# Editing a nanobody against a TIGR03067 domain-containing protein

The target was a TIGR03067 domain-containing protein from Thermodesulfobacteriota.

Target sequence: MAAFMKPKRITLWAIMVFCLALMQMAADAAGAQPANFNVIAGKWARIDGNYTLRVEDVTSQGAANVHYFNPGEIHVAENQISTQEGRIKLFVKLQDKGYPGCTYNLLYYPGQDALAGVYYQAALGQTYNVVFVRK

Starting nanobody, numbered sequentially rather than by an antibody scheme: QVQLVETGGGSVQAGDSLTLSCAASERISNFDYLGWYRQVPGKEREPVAALKVSNDRTNYADSVEGRFTISRDNAKNTMYLRMSSLKPEDTAVYYCAAFNFLRGVDLKDYWGQGTQVTVSS

Structure prediction before any mutation:
Amino acid sequence: MAAFMKPKRITLWAIMVFCLALMQMAADAAGAQPANFNVIAGKWARIDGNYTLRVEDVTSQGAANVHYFNPGEIHVAENQISTQEGRIKLFVKLQDKGYPGCTYNLLYYPGQDALAGVYYQAALGQTYNVVFVRK
Amino acid sequence: QVQLVETGGGSVQAGDSLTLSCAASERISNFDYLGWYRQVPGKEREPVAALKVSNDRTNYADSVEGRFTISRDNAKNTMYLRMSSLKPEDTAVYYCAAFNFLRGVDLKDYWGQGTQVTVSS
Repeated sequence: MAAFMKPKRITLWAIMVFCLALMQMAADAAGAQPANFNVIAGKWARIDGNYTLRVEDVTSQGAANVHYFNPGEIHVAENQISTQEGRIKLFVKLQDKGYPGCTYNLLYYPGQDALAGVYYQAALGQTYNVVFVRK
Repeated sequence: QVQLVETGGGSVQAGDSLTLSCAASERISNFDYLGWYRQVPGKEREPVAALKVSNDRTNYADSVEGRFTISRDNAKNTMYLRMSSLKPEDTAVYYCAAFNFLRGVDLKDYWGQGTQVTVSS
């Protein structure tokens, strides 16, 4: 923060202008508030198959009740909603047989209303680009 | 610069069929995904149909499943939305879209300007 070195009368006016600029900078930082994670609540379908995500009970700290289906339910070992480079990110780790160590790392794209990113298929050691659209 | 141009919109009666076309300025096979969206005034634009270019797998919104079909023709650089059994609720501006993953992880989108579809009862 740069200090102002001004005469008394100009300093009072400059302090008021400086405080307004600081309030504007603080408002800009507060304007980068945590994303509203609840925008990704709902039902999501992967374009290339009968894979669905159901995202429920989303909290402001990024906890959620996440269910995954292909087409029967697959156990979700852990999930987290966070931000990455200004986008909402959904992490999902699967656990049931056939899925140990498989993960989704998805970003929310508001213009497309899509969750898109990478599926890691641990059994094959391969990654796939995937897109989920809202159902 | 990628350009997408919709054609084929218009006014029809409930129960009619209509096919929308979207011509691309690049090879349609260069995109990872293709899609159709629609927007009713005062509402958010919503997905209608999507297609994965590499294997032609498709997905549809619940409201249109069984009635709408997305497809493409690589030779014509064109994607299509065939709409059948149209309902007044299908009245909207329809947009075609294309998506690519840039650098393997970032999703980039391209949009048409929209074409009006009006379905009268």

Every structure and binding outcome described here was predicted by computation, and none was measured.

## Round 1: Leu107→Lys

With the starting nanobody as the template, Leu107→Lys in CDR3 decreased predicted affinity. The leucine had rested against target Tyr109 and Gln112, its backbone hydrogen-bonded to the tyrosine. Lysine only grazed that tyrosine, suggesting that a flexible, charged side chain replaced the hydrophobic packing poorly.

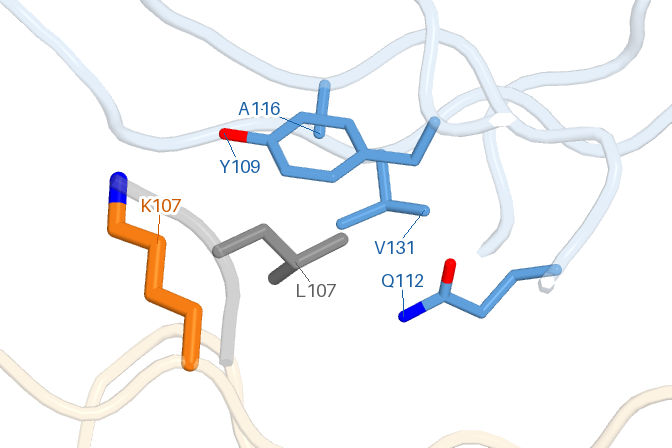
Leu107→Lys is shown with the old side chain in gray, the new one in orange, and target Tyr109, Gln112, Ala116 and Val131 in blue. The close-ups each come from a single predicted structure, whose polar contacts are dashed; a bond that most other predictions lack is treated as absent in the text.

## Round 2: Leu107→Asn

The Leu107→Asn variant was predicted to bind more weakly than the template. Asparagine likewise lost the hydrogen bond and the contact with target Gln112, and scarcely reached target Tyr109. Binder Phe101 now met both residues, apparently without compensating for the missing leucine.

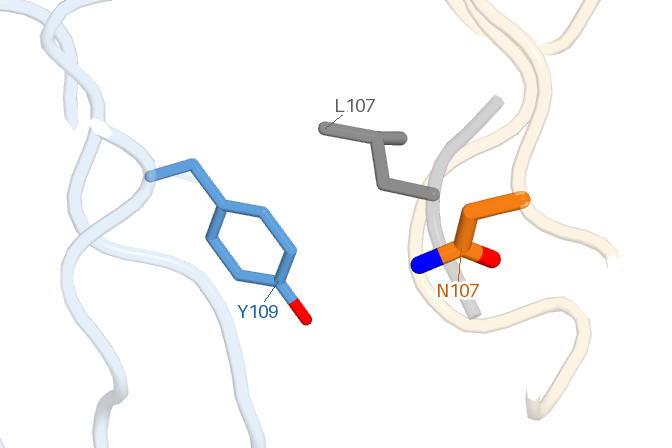
Leu107→Asn appears beside target Tyr109, with the old binder laid onto the new pose.

## Round 3: Phe99→Met

Phe99→Met in CDR3 left predicted affinity about the same, and the template was retained. Methionine lay against target Gln112 as phenylalanine had, so a large nonpolar side chain seemed sufficient without a ring. Contacts gained elsewhere, including a hydrogen bond from binder Asp106 to target Tyr109, brought no evident advantage.

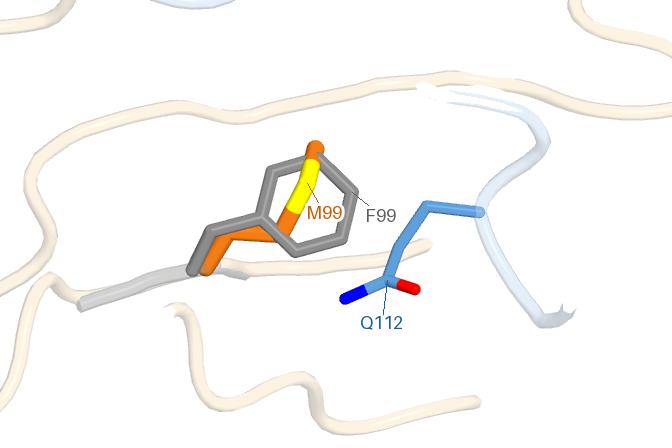
Phe99→Met is shown next to target Gln112.

## Round 4: Val105→Asn, Asp106→Ser and Asp109→Gln

Predicted affinity was lower after the CDR3 edits Val105→Asn, Asp106→Ser and Asp109→Gln. Asn105 met target Val118 more fully than valine had, position 106 still only brushed target Tyr109, and Gln109 preserved the hydrogen bond to target Gln112. These contacts did not explain the decline.

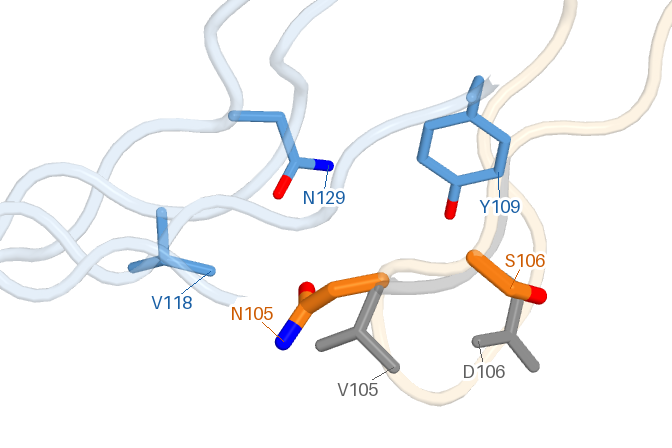
Val105→Asn and Asp106→Ser are drawn with target Tyr109, Val118 and Asn129.

## Round 5: Ala50→Ser, Phe99→Glu and Phe101→Leu

Combining Ala50→Ser in CDR2 with Phe99→Glu and Phe101→Leu in CDR3 made the nanobody far less likely to bind, by the model. In the template, Ala50 had touched target Ile47, Phe99 target Gln112, and Phe101 target Ala116, Asn129 and Val131. The variant could not be placed reliably. Removing aromatic surface while adding charge was a plausible cause, though no edit could be singled out.

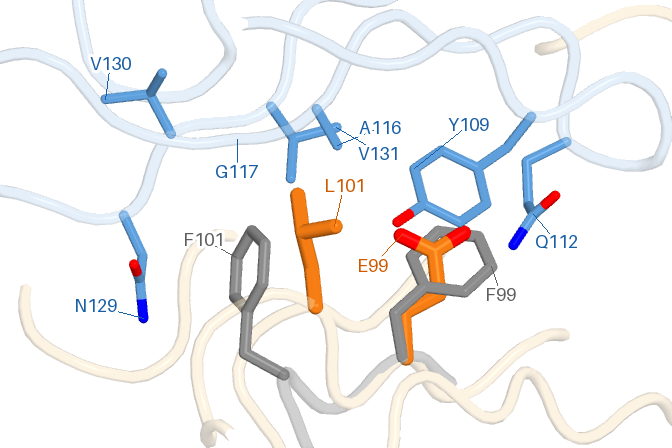
Phe101→Leu and Phe99→Glu, laid onto the earlier design's pose, appear near target Gln112, Ala116, Asn129 and Val131.

## Round 6: Ala50→Asp

Ala50→Asp alone sharply decreased predicted affinity. Alanine's methyl group had sat against target Ile47, whereas the variant gave no dependable binding geometry. A larger, charged group was probably costly to bury beside that hydrophobic residue.

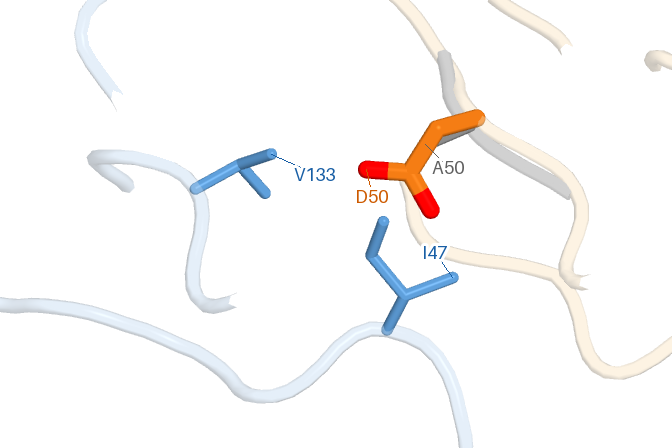
Ala50→Asp, laid onto the earlier design's pose, is shown with target Ile47 and Val133.

## Round 7: Phe99→Thr

With Phe99→Thr, the model made binding much less likely. Phenylalanine had leaned on target Gln112, but with threonine the arrangement of the complex became uncertain. Since methionine had been tolerated, the position seemed to need reach and nonpolar bulk that the short, branched threonine lacked.

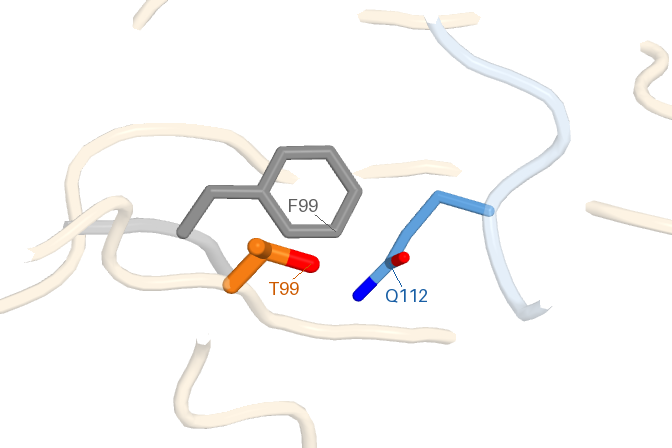
Phe99→Thr is drawn beside target Gln112.

## Round 8: Arg57→Phe, Gly104→Pro and Asp109→Ser

Arg57→Phe in CDR2, together with Gly104→Pro and Asp109→Ser in CDR3, increased predicted affinity, and this variant became the template. Where arginine had contacted target Asp48, phenylalanine lay along the target loop of Asp48, Gly49 and Asn50. Gly104 had skimmed target Asn129, while proline made no lasting contact, although it may have stiffened CDR3. Ser109 kept the hydrogen bond to target Gln112.

Elsewhere, binder Lys52 lost its salt bridge to target Asp48 and met Ile47, binder Ala50 shifted from target Ile47 to Val133, and the backbone hydrogen bond of binder Leu107 moved from target Tyr109 to Gln112. The ring's broader coverage may have helped, but this round did not separate the edits.

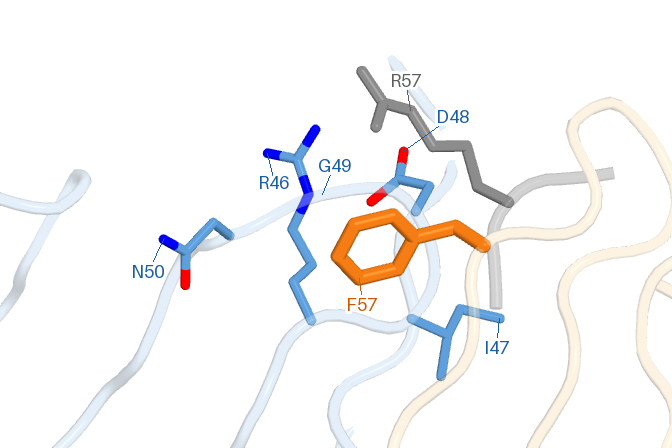
Arg57→Phe is shown along target Arg46 to Asn50.

## Round 9: Phe101→Tyr

The Phe101→Tyr variant was predicted to bind more tightly and became the next template. Both rings rested on target Val131, and the added hydroxyl formed no new hydrogen bond to the target, so the contacts left the gain unexplained.

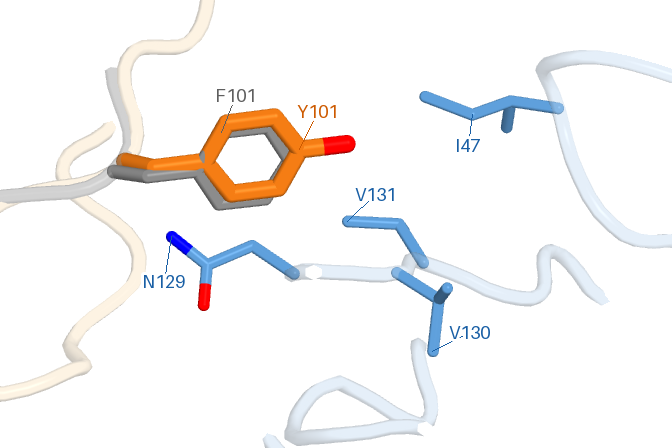
Phe101→Tyr appears with target Ile47, Asn129, Val130 and Val131.

## Round 10: Leu107→Asn

Leu107→Asn, repeated on the updated template, greatly decreased predicted affinity. Asparagine stayed against target Tyr109 but gave up leucine's packing and backbone hydrogen bond with target Gln112. That glutamine also lost its hydrogen bond to binder Ser109 and its contact with binder Trp111. A hydrophobic residue at 107 thus appeared to support the neighboring interactions as well.

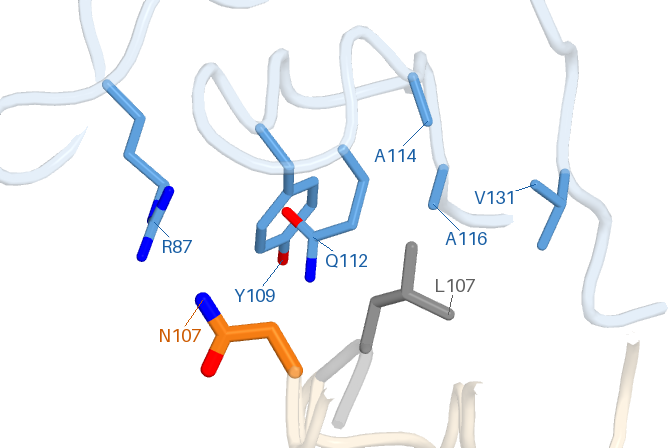
Leu107→Asn is drawn among target Arg87, Tyr109, Gln112, Ala114, Ala116 and Val131.

## Round 11: Tyr33→Gln

Predicted affinity was much lower with Tyr33→Gln in CDR1. Tyrosine had spanned target Ile47 and Val131, whereas glutamine reached only Ile47, and binder Ser109 lost its hydrogen bond to target Gln112. A broad ring presumably covered these aliphatic residues better than a slender polar chain could.

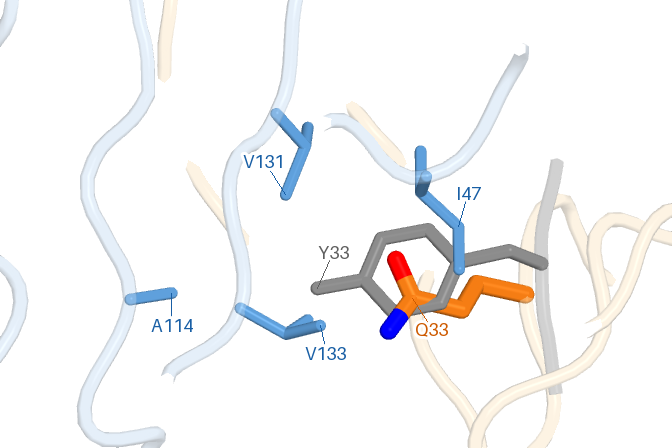
Tyr33→Gln is shown with target Ile47, Ala114, Val131 and Val133.

## Round 12: Lys52→Arg

Lys52→Arg in CDR2 gave a nanobody predicted to bind far more weakly. Arginine retained both the positive charge and the contacts with target Ile47 and Asp48, and binder Ala50 regained contact with Ile47. Nothing in these contacts accounted for so large a loss, though the bulkier guanidinium group may have fitted poorly.

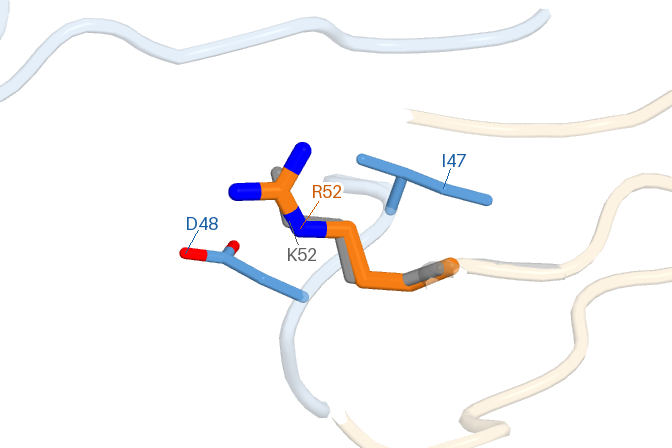
Lys52→Arg appears beside target Ile47 and Asp48.

## Round 13: Asn55→Pro, Phe57→Gln and Ser109→Arg

After Asn55→Pro and Phe57→Gln in CDR2 and Ser109→Arg in CDR3, binding was far less likely by the model. In the template, Asn55 had hydrogen-bonded to the backbone of target Asp48, Phe57 had covered the same loop, and Ser109 had hydrogen-bonded to target Gln112. No trustworthy complex emerged for the variant. Any of the edits could have contributed, since proline lacks asparagine's amide, glutamine lacks a ring, and arginine is much larger than serine.

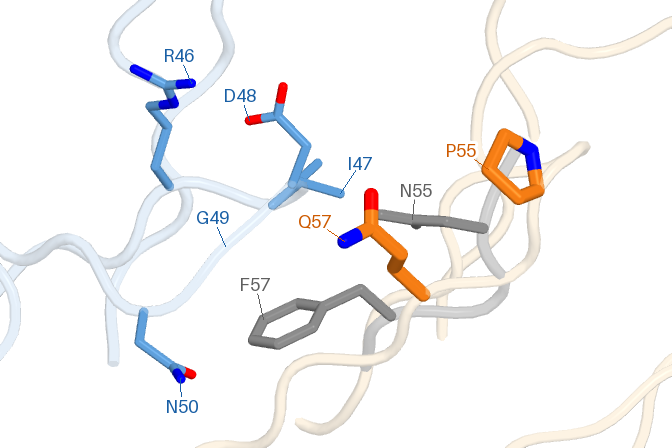
Phe57→Gln and Asn55→Pro are drawn with target Arg46 to Asn50.

## Round 14: Leu107→Phe

Predicted affinity was higher with Leu107→Phe, which was carried into the template. Phenylalanine kept leucine's contacts with target Tyr109 and Gln112, including the backbone hydrogen bond, and extended to target Ala114, Ala116 and Val131. Binder Tyr33 also reached target Val133, and the backbone of binder Leu102 hydrogen-bonded to target Asn129. The ring seemed to fill a nonpolar patch on the target's strands that leucine had left partly open, consistent with the losses seen for lysine and asparagine.

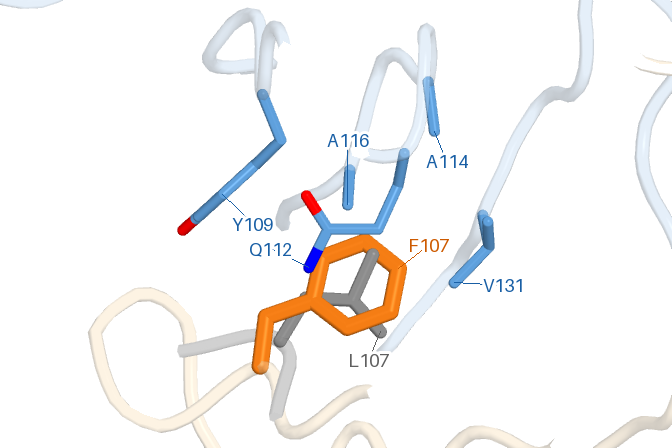
Leu107→Phe is shown among target Tyr109, Gln112, Ala114, Ala116 and Val131.

## Round 15: Phe57→Ile, Asn59→Ser and Leu102→Arg

Phe57→Ile and Asn59→Ser in CDR2, with Leu102→Arg in CDR3, caused a large decrease in predicted affinity. Isoleucine touched target Asp48 but no longer Gly49 or Asn50. Asn59 had met target Ala45 and hydrogen-bonded to the backbone of target Arg46, whereas serine made only glancing contacts. Arg102 preserved the backbone bond to target Asn129. The lost contacts pointed toward CDR2, although the edits were not isolated.

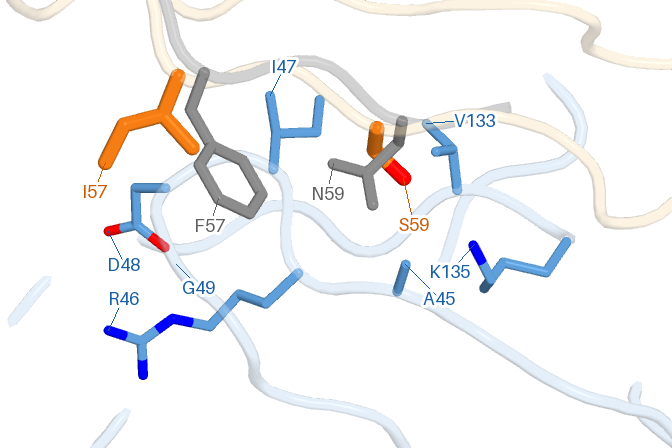
Phe57→Ile and Asn59→Ser appear with target Ala45 to Gly49, Val133 and Lys135.

## Round 16: Phe57→Ser

With Phe57→Ser alone, the nanobody was predicted to bind much more weakly. Serine kept only the contact with target Asp48. As in the preceding round, binder Asn55 lost its hydrogen bond, binder Tyr33 left target Val133, and binder Lys52 traded target Ile47 for a salt bridge with Asp48. This single edit suggested that the ring held CDR2 against the target loop, and that the salt bridge was no substitute.

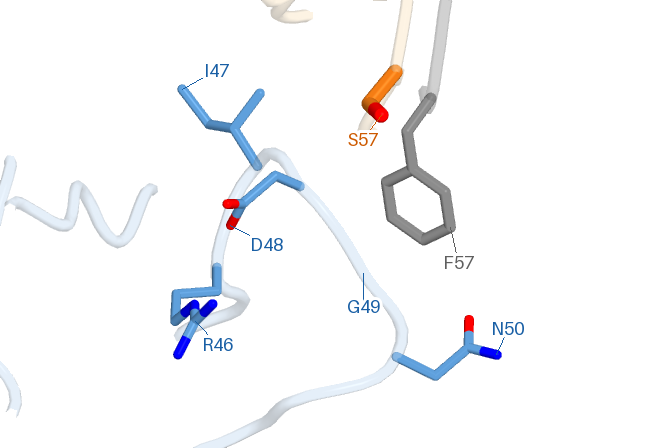
Phe57→Ser is shown alongside target Arg46 to Asn50.

## Round 17: Tyr33→Phe, Lys52→Leu and Tyr101→Met

Tyr33→Phe, Lys52→Leu and Tyr101→Met, one in each CDR, left predicted affinity far lower. Position 33 lost target Val133, and position 52 lost target Ile47. Tyr101 had by now lain along target Asn129, Val130 and Val131, but methionine merely brushed target Gln112 and Val131. Binder Asn55 and Asn59 also lost their hydrogen bonds to the target backbone, indicating a general loosening that could not be assigned to one edit.

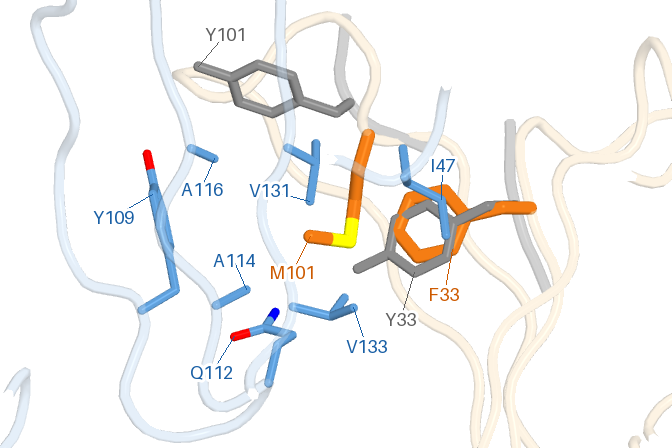
Tyr101→Met and Tyr33→Phe are drawn with target residues including Ile47, Gln112, Val131 and Val133.

## The resulting design

The best design was the template from round 14, carrying Arg57→Phe, Phe101→Tyr, Gly104→Pro, Leu107→Phe and Asp109→Ser. Its predicted affinity was far higher than that of the starting nanobody, and its interface was modelled with confidence.

Final sequence: QVQLVETGGGSVQAGDSLTLSCAASERISNFDYLGWYRQVPGKEREPVAALKVSNDFTNYADSVEGRFTISRDNAKNTMYLRMSSLKPEDTAVYYCAAFNYLRPVDFKSYWGQGTQVTVSS

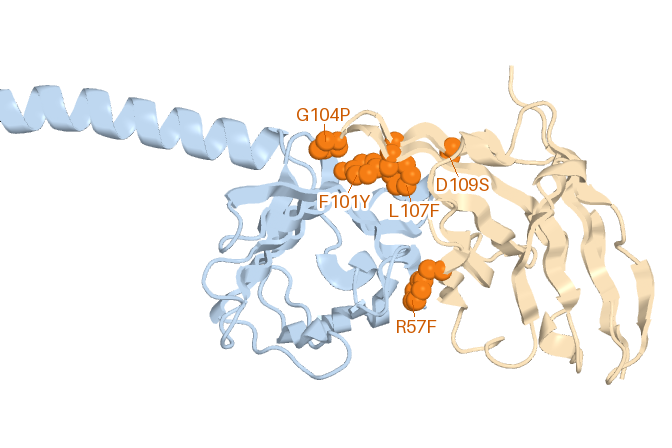
The whole final complex is shown with the target in pale blue, the binder in pale orange, and side chains that differ from the start as orange spheres.

## What the predictions favored

The predictions favored aromatic side chains spread over the target's strands and the loop around Asp48. Phenylalanine at binder position 107 covered the patch around target Ala114, Ala116 and Val131, and phenylalanine at 57 covered target Asp48 to Asn50. Tyrosine suited position 33, across target Ile47, Val131 and Val133, and was preferred to phenylalanine at 101. Position 99, beside target Gln112, called for a large nonpolar residue, either phenylalanine or methionine.

Polar contacts surrounded these rings, though their contributions were not tested individually. Binder Asn55, Asn59 and framework Tyr37 hydrogen-bonded to the target backbone, while framework Asp62 and Glu65 formed salt bridges with target Lys135.

The predictions argued against polar or charged residues at binder position 107, removal of the ring at 33 or 57, a short polar residue at 99, and aspartate in place of the small Ala50. At position 52 they favored keeping lysine, for which even arginine was a poor replacement.